Sequence changes in a nanobody directed at an alphaproteobacterial integrase

Target integrase: MIEIISDLPVSSLRQRMIDEMNMRRFARKTQIDYIRHVERFAYYLGRPPDTATPEDLRQFQIDQRDAGVGLPTMNSIVSALRFFFTRTLDRPDLSRRLYWTCNGCIIASLQSSVRLR

Starting nanobody (numbered sequentially): EVQLLESGGGLVQPGGSLRLSCAASGRISKIYAMAWFRQAPGKERELVSEIFGSGYIQYADSVKGRFTISRDNSKNTLYLQMNSLKPEDTAVYYCNAFVRRSGRVGDYWGQGTLVTVSS

Co-folded model of the target and the binder:
Amino acid sequence: MIEIISDLPVSSLRQRMIDEMNMRRFARKTQIDYIRHVERFAYYLGRPPDTATPEDLRQFQIDQRDAGVGLPTMNSIVSALRFFFTRTLDRPDLSRRLYWTCNGCIIASLQSSVRLR
Amino acid sequence: EVQLLESGGGLVQPGGSLRLSCAASGRISKIYAMAWFRQAPGKERELVSEIFGSGYIQYADSVKGRFTISRDNSKNTLYLQMNSLKPEDTAVYYCNAFVRRSGRVGDYWGQGTLVTVSS
Repeated sequence: MIEIISDLPVSSLRQRMIDEMNMRRFARKTQIDYIRHVERFAYYLGRPPDTATPEDLRQFQIDQRDAGVGLPTMNSIVSALRFFFTRTLDRPDLSRRLYWTCNGCIIASLQSSVRLR
Repeated sequence: EVQLLESGGGLVQPGGSLRLSCAASGRISKIYAMAWFRQAPGKERELVSEIFGSGYIQYADSVKGRFTISRDNSKNTLYLQMNSLKPEDTAVYYCNAFVRRSGRVGDYWGQGTLVTVSS
């Protein structure tokens, strides 16, 4: 159970995401990883995840980079959050604001020039 | 500085038990999640179990029913009770914490404690 102070029951959002993954027959390991990434983001935010803004996402990714999160993990988190925003929250606009990273480079989101370090 | 110190690893026979501890220290404003990971030789590091700030708990399928994660909030200490140990549980076990310190959020890792399950 996620305990996020919000207008919506936290456990219902988690269950909706689980249901979406089950319908798509995601592997069990993938489901665990996605839940892990979304839960950590929700607690980072400190607000209901459906209230997230593009600036919240930008700051979150900067903080991950500053904490030394490796490239494969950074991109795994992006995959989980894009799935959550698009399929559970119906917010593909937020999914488009997440940066992908690559080996030896930074792939900026379409409208950003900020370099993560 | 946040520091994570694991203890409790060792050599144990199949079917035995071990209890791992991870003490978190330093100036920590808030703990968002704590987890146990493990890495066996030649394999990728994998999640064993995680407990979130809400108390929600996840286990890898391979350990469900045999391992129990818990946390003592008064001591900022994470535990992993490992029962019915099997040779495939042999790995270095790492403590992980996702915390806020001085306005920043980050993942912190311990140095690891070796668990060997062998006759």

All structures and effects of sequence changes described here are computed predictions, not measurements.

Step 1. Together, A35V, F98L and D107N are predicted to destabilize the complex severely. In the starting design, all three binder residues meet target Arg40: Ala35 in CDR1 marginally, and Phe98 and Asp107 in CDR3 through packing and a salt bridge, respectively. Losing the ring or the charge may be responsible, but the variant has no reliable binding geometry to examine.

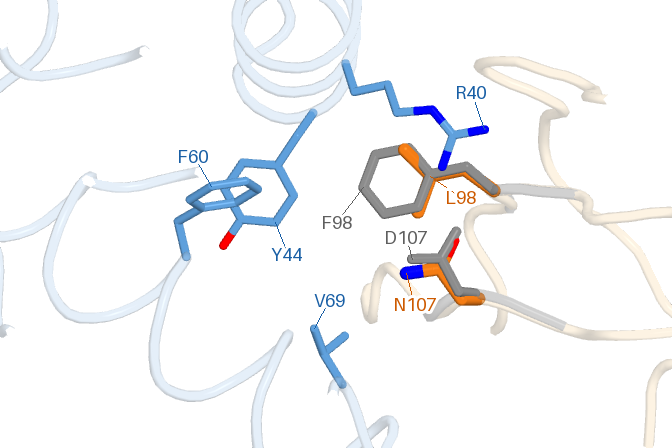
F98L and D107N overlaid on the earlier pose near target Arg40 and Tyr44, with old side chains gray, new ones orange and target residues blue. In every panel, a dashed line is a polar contact in that particular model; a bond that most other predictions lack is treated as absent in the text.

Step 2. Y56R, in CDR2, is predicted to weaken binding greatly. The tyrosine rests against target Arg14 and Ile35, whereas the variant cannot be placed with confidence. An arginine here would plausibly repel Arg14 and cover Ile35 poorly.

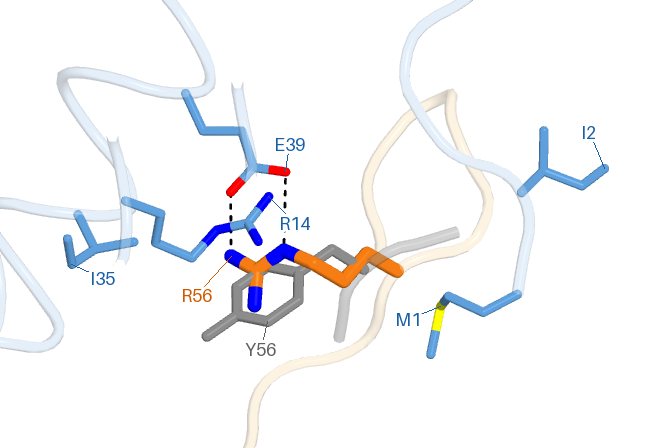
Y56R with target Arg14, Ile35 and Glu39.

Step 3. A variant carrying A33D, E50Q and F52N is predicted to bind far worse. Ala33 in CDR1 touches target Arg40. In CDR2, Glu50 forms salt bridges with target Arg36 and Arg40, and Phe52 lies against both and Glu39. The substitutions remove a complementary charge and a broad ring at once, and no dependable pose remains.

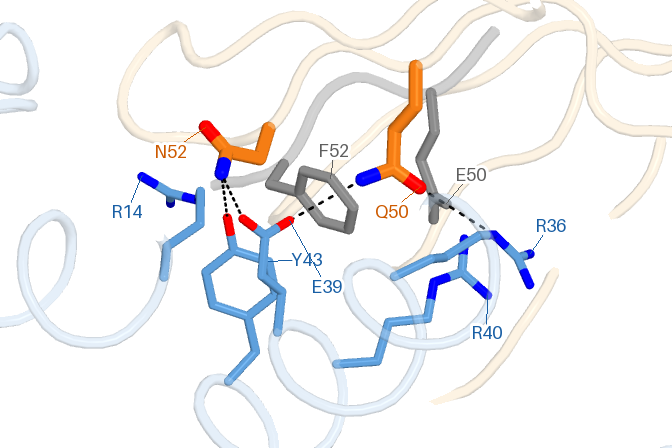
F52N and E50Q with target Arg36, Glu39 and Arg40.

Step 4. Q58R, V105A and D107E are jointly predicted to stabilize the complex, and the variant becomes the baseline. In CDR2, Gln58 contacts target Ile32 and Ile35 and hydrogen-bonds to the Ile32 backbone; Arg58 instead pairs with target Glu39, despite lying near the like-charged Arg14. In CDR3, Ala105 retains contact with target Tyr44, and Glu107 keeps the salt bridge to Arg40.

The pose also shifts. Binder Glu44 meets target Lys29, binder Phe52 leaves Arg36 for Tyr43, and binder Arg100 pairs with Asp63. Binder Glu50 loses its salt bridge to Arg36, and binder Tyr56 its contact with Arg14. The new charge pairs may outweigh these losses, though no single substitution can be credited.

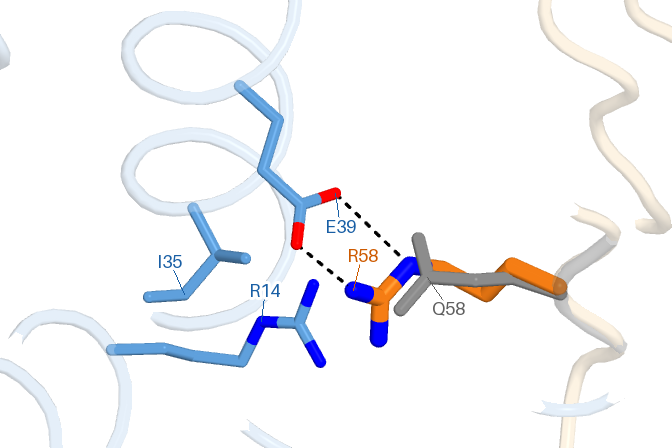
Q58R with target Arg14, Ile35 and Glu39, the old binder overlaid on the new pose.

Step 5. Combining E50A, F98R and G103R is predicted to weaken binding sharply, leaving the pose uncertain. In the baseline, Glu50 pairs with target Arg40, Phe98 sits against Arg40 and Tyr44, and Gly103 in CDR3 grazes Asp63. Removing an acid while adding a positive charge beside Arg40 probably works against association.

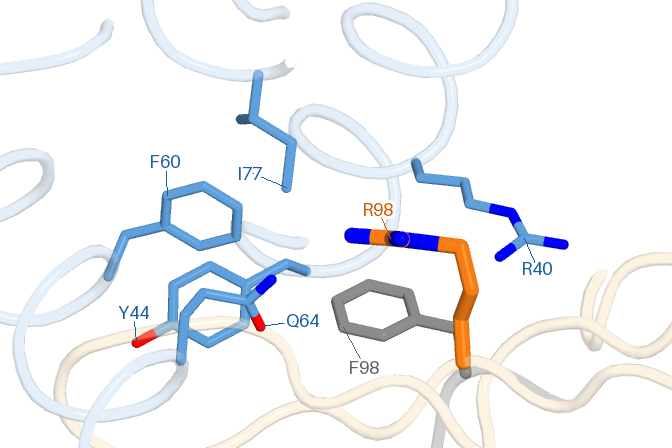
F98R overlaid on the earlier pose near target Arg40, Tyr44 and Phe60.

Step 6. F98Y is predicted to destabilize the complex markedly, with no trustworthy pose. Tyrosine preserves the ring that meets target Arg40 and Tyr44 and adds only a hydroxyl. This suggests that the site lacks either room or a hydrogen-bonding partner for that group.

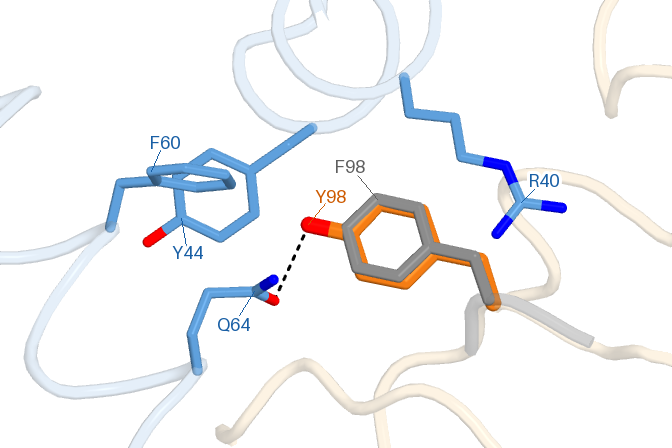
F98Y with target Arg40, Tyr44, Phe60 and Gln64.

Step 7. R104G, in CDR3, is predicted to strengthen binding and is carried forward. Arg104 lies against target Asp66 and Ala67 and hydrogen-bonds to the Asp66 backbone. Glycine only brushes these residues and Asp63, but binder Ala105 gains a main-chain hydrogen bond with the Asp63 backbone. A smaller, more flexible residue may let the loop settle against this helix.

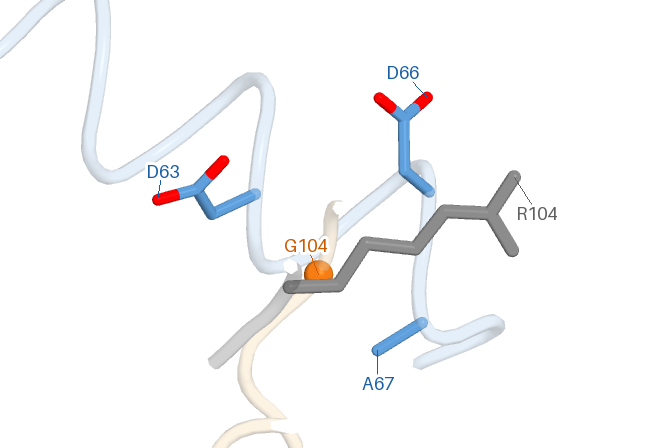
R104G with target Asp63, Asp66 and Ala67.

Step 8. With N96G, the nanobody is predicted to bind much worse. Asn96 in CDR3 hydrogen-bonds to target Arg40, which a glycine has no side chain to do. The variant lacks a well-defined pose, perhaps because this bond anchors the base of the loop.

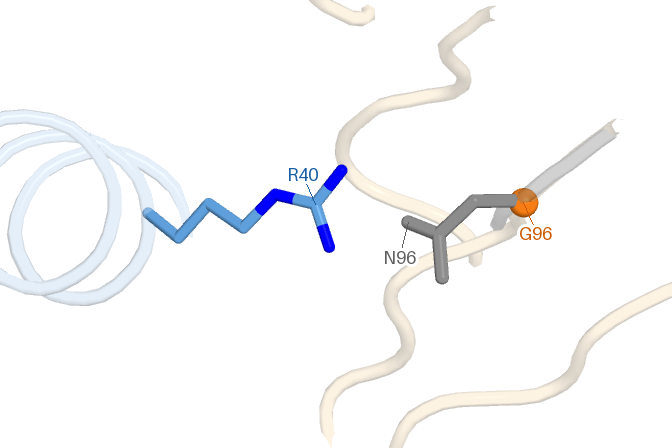
N96G overlaid on the earlier pose near target Arg40.

Step 9. F98D is predicted to weaken binding substantially, and the model finds no convincing arrangement. Aspartate could in principle pair with target Arg40, but it cannot reproduce the ring's contact with Arg40 and Tyr44. Together with step 6, this points to a need for a closely fitting nonpolar side chain.

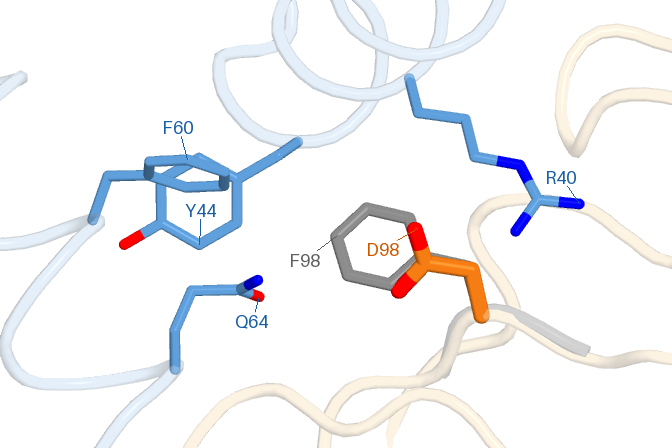
F98D overlaid on the earlier pose near target Arg40, Tyr44 and Phe60.

Step 10. A105S is predicted to destabilize the complex considerably. Serine still touches target Tyr44, but its main-chain hydrogen bond goes to Gln64 rather than Asp63, and binder Arg100 loses its salt bridge to Asp63. The added hydroxyl appears to disturb the seating of CDR3.

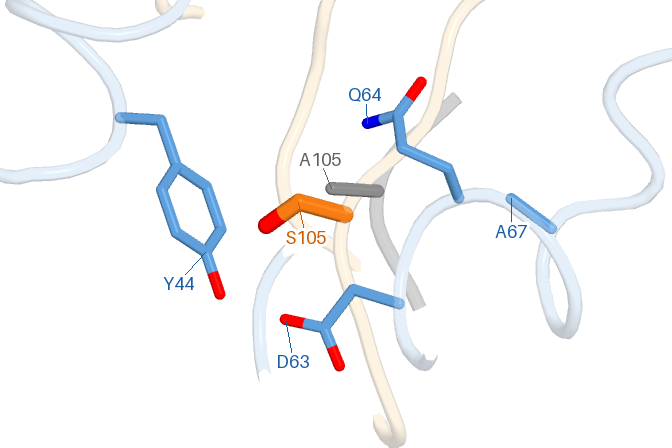
A105S with target Tyr44, Asp63 and Gln64.

Step 11. The CDR1 substitution Y32P is predicted to bind far worse, and its placement is unresolved. Tyr32 lies against target Tyr43 and Tyr44. Proline removes this aromatic contact and may also distort the loop.

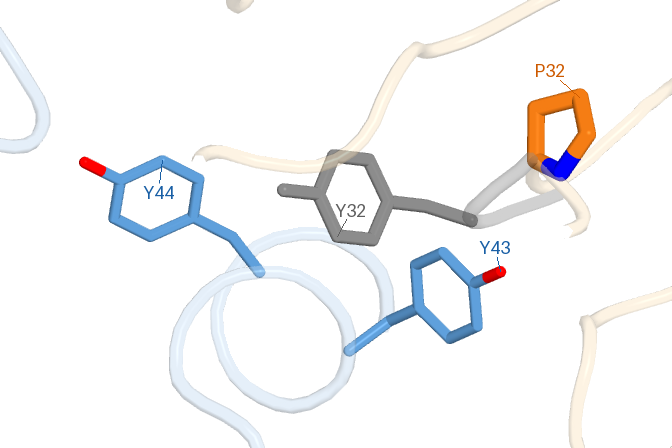
Y32P with target Tyr43 and Tyr44.

Step 12. G53S, in CDR2, is predicted to stabilize the complex and enters the baseline. Glycine makes no consistent target contact, while serine lightly touches target Tyr43. Elsewhere, binder Glu107 loses a salt bridge to target Arg36. These contacts do not readily explain the gain.

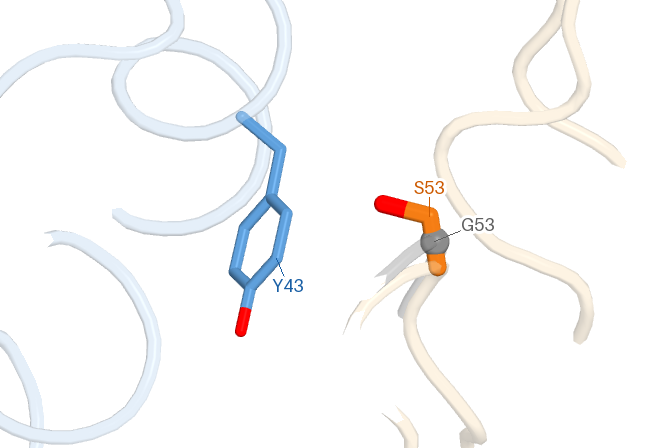
G53S with target Tyr43.

Step 13. F52K is predicted to weaken binding drastically. Phe52 rests against target Glu39 and Tyr43, and the lysine variant has no reliable pose. The ring's flat surface seems to matter more than a possible charge pair with Glu39.

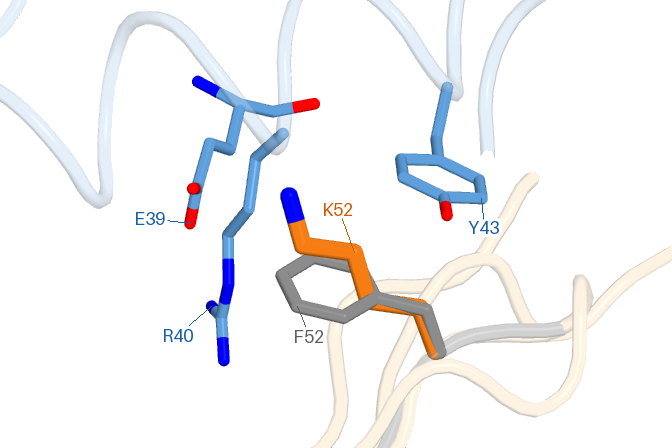
F52K overlaid on the earlier pose near target Glu39, Arg40 and Tyr43.

Step 14. Y108E is predicted to leave binding essentially unchanged and is not retained. Tyr108 in CDR3 only skims target Ala67. Glutamate makes no lasting contact, although binder Arg101 gains a hydrogen bond to the Ala67 backbone. Position 108 appears peripheral.

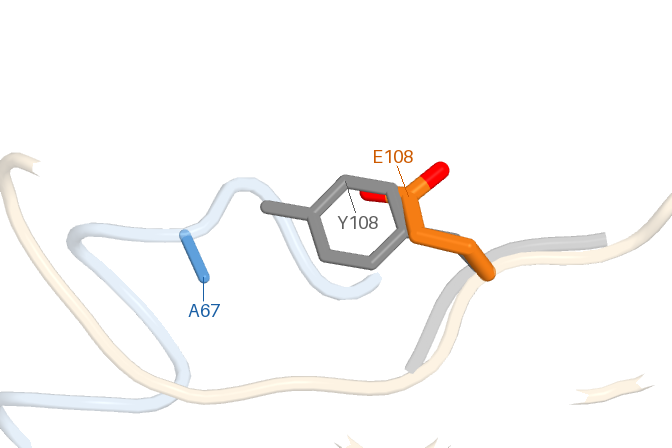
Y108E with target Ala67.

Step 15. The combination of G103K, G104L and E107L is predicted to bind worse. Lys103 grazes target Asp63 rather than Asp66 and Ala67, while Leu104 contacts all three more fully than glycine does. Leu107 trades the Arg40 salt bridge for contact with target Val69. Binder Ala33 gains contact with Arg40, but binder Ala105 loses its main-chain bond to Asp63. The added packing apparently does not repay the lost polar interactions.

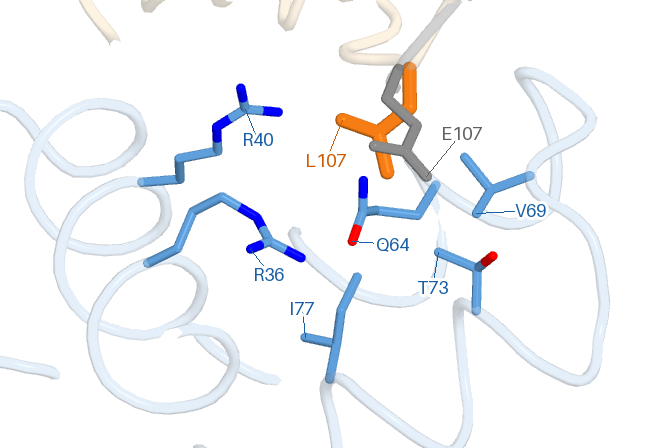
E107L with target Arg36, Arg40 and Val69.

Step 16. S53T, G103W and G104F together are predicted to destabilize the complex severely, leaving no credible pose. In the baseline, Ser53 lightly touches target Tyr43, and the glycines skirt the target helix around Asp66 and Ala67. Large rings may crowd this region or restrict the loop, though the threonine could also contribute.

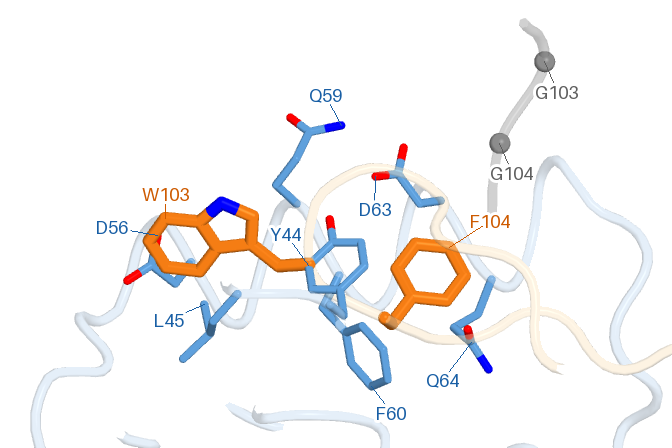
G103W and G104F overlaid on the earlier pose near target Tyr44, Phe60, Asp63 and Gln64.

The best design is that of step 12, carrying G53S, Q58R, R104G, V105A and D107E. It has a confidently modelled interface and is predicted to bind far better than the starting nanobody.

Final sequence: EVQLLESGGGLVQPGGSLRLSCAASGRISKIYAMAWFRQAPGKERELVSEIFSSGYIRYADSVKGRFTISRDNSKNTLYLQMNSLKPEDTAVYYCNAFVRRSGGAGEYWGQGTLVTVSS

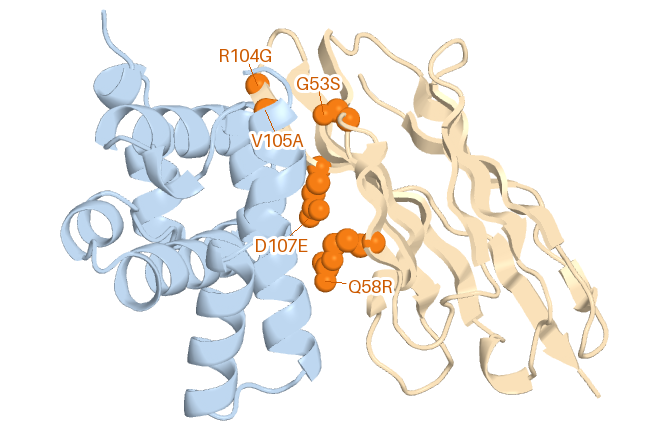
The final complex, with the target pale blue, the binder pale orange and side chains that differ from the start as orange spheres.

The predictions favor a binder that surrounds target Arg40 with acids at positions 50 and 107, a hydrogen-bonding asparagine at 96 and phenylalanine at 98. They also favor aromatic cover for target Tyr43 and Tyr44, supplied by binder Tyr32, Phe52 and Phe98, with binder Ser53 and Ser54 beside Tyr43. Further charge pairs join binder Arg58 to target Glu39, Arg100 to Asp63, Glu44 to Lys29 and Asp61 to Arg28, while framework Phe37 and Leu47 cover target Arg36 and Ile32.

In CDR3, the predictions favor glycine at 104 and alanine at 105, which accompany a main-chain hydrogen bond to target Asp63. They disfavor polar groups at 98 and 105, arginine at 56, and loss of the rings at 32 and 52 or the side chain at 96. Bulky residues at 103 and 104 and removal of the acids facing Arg40 also appear best avoided, although that evidence comes only from combined substitutions.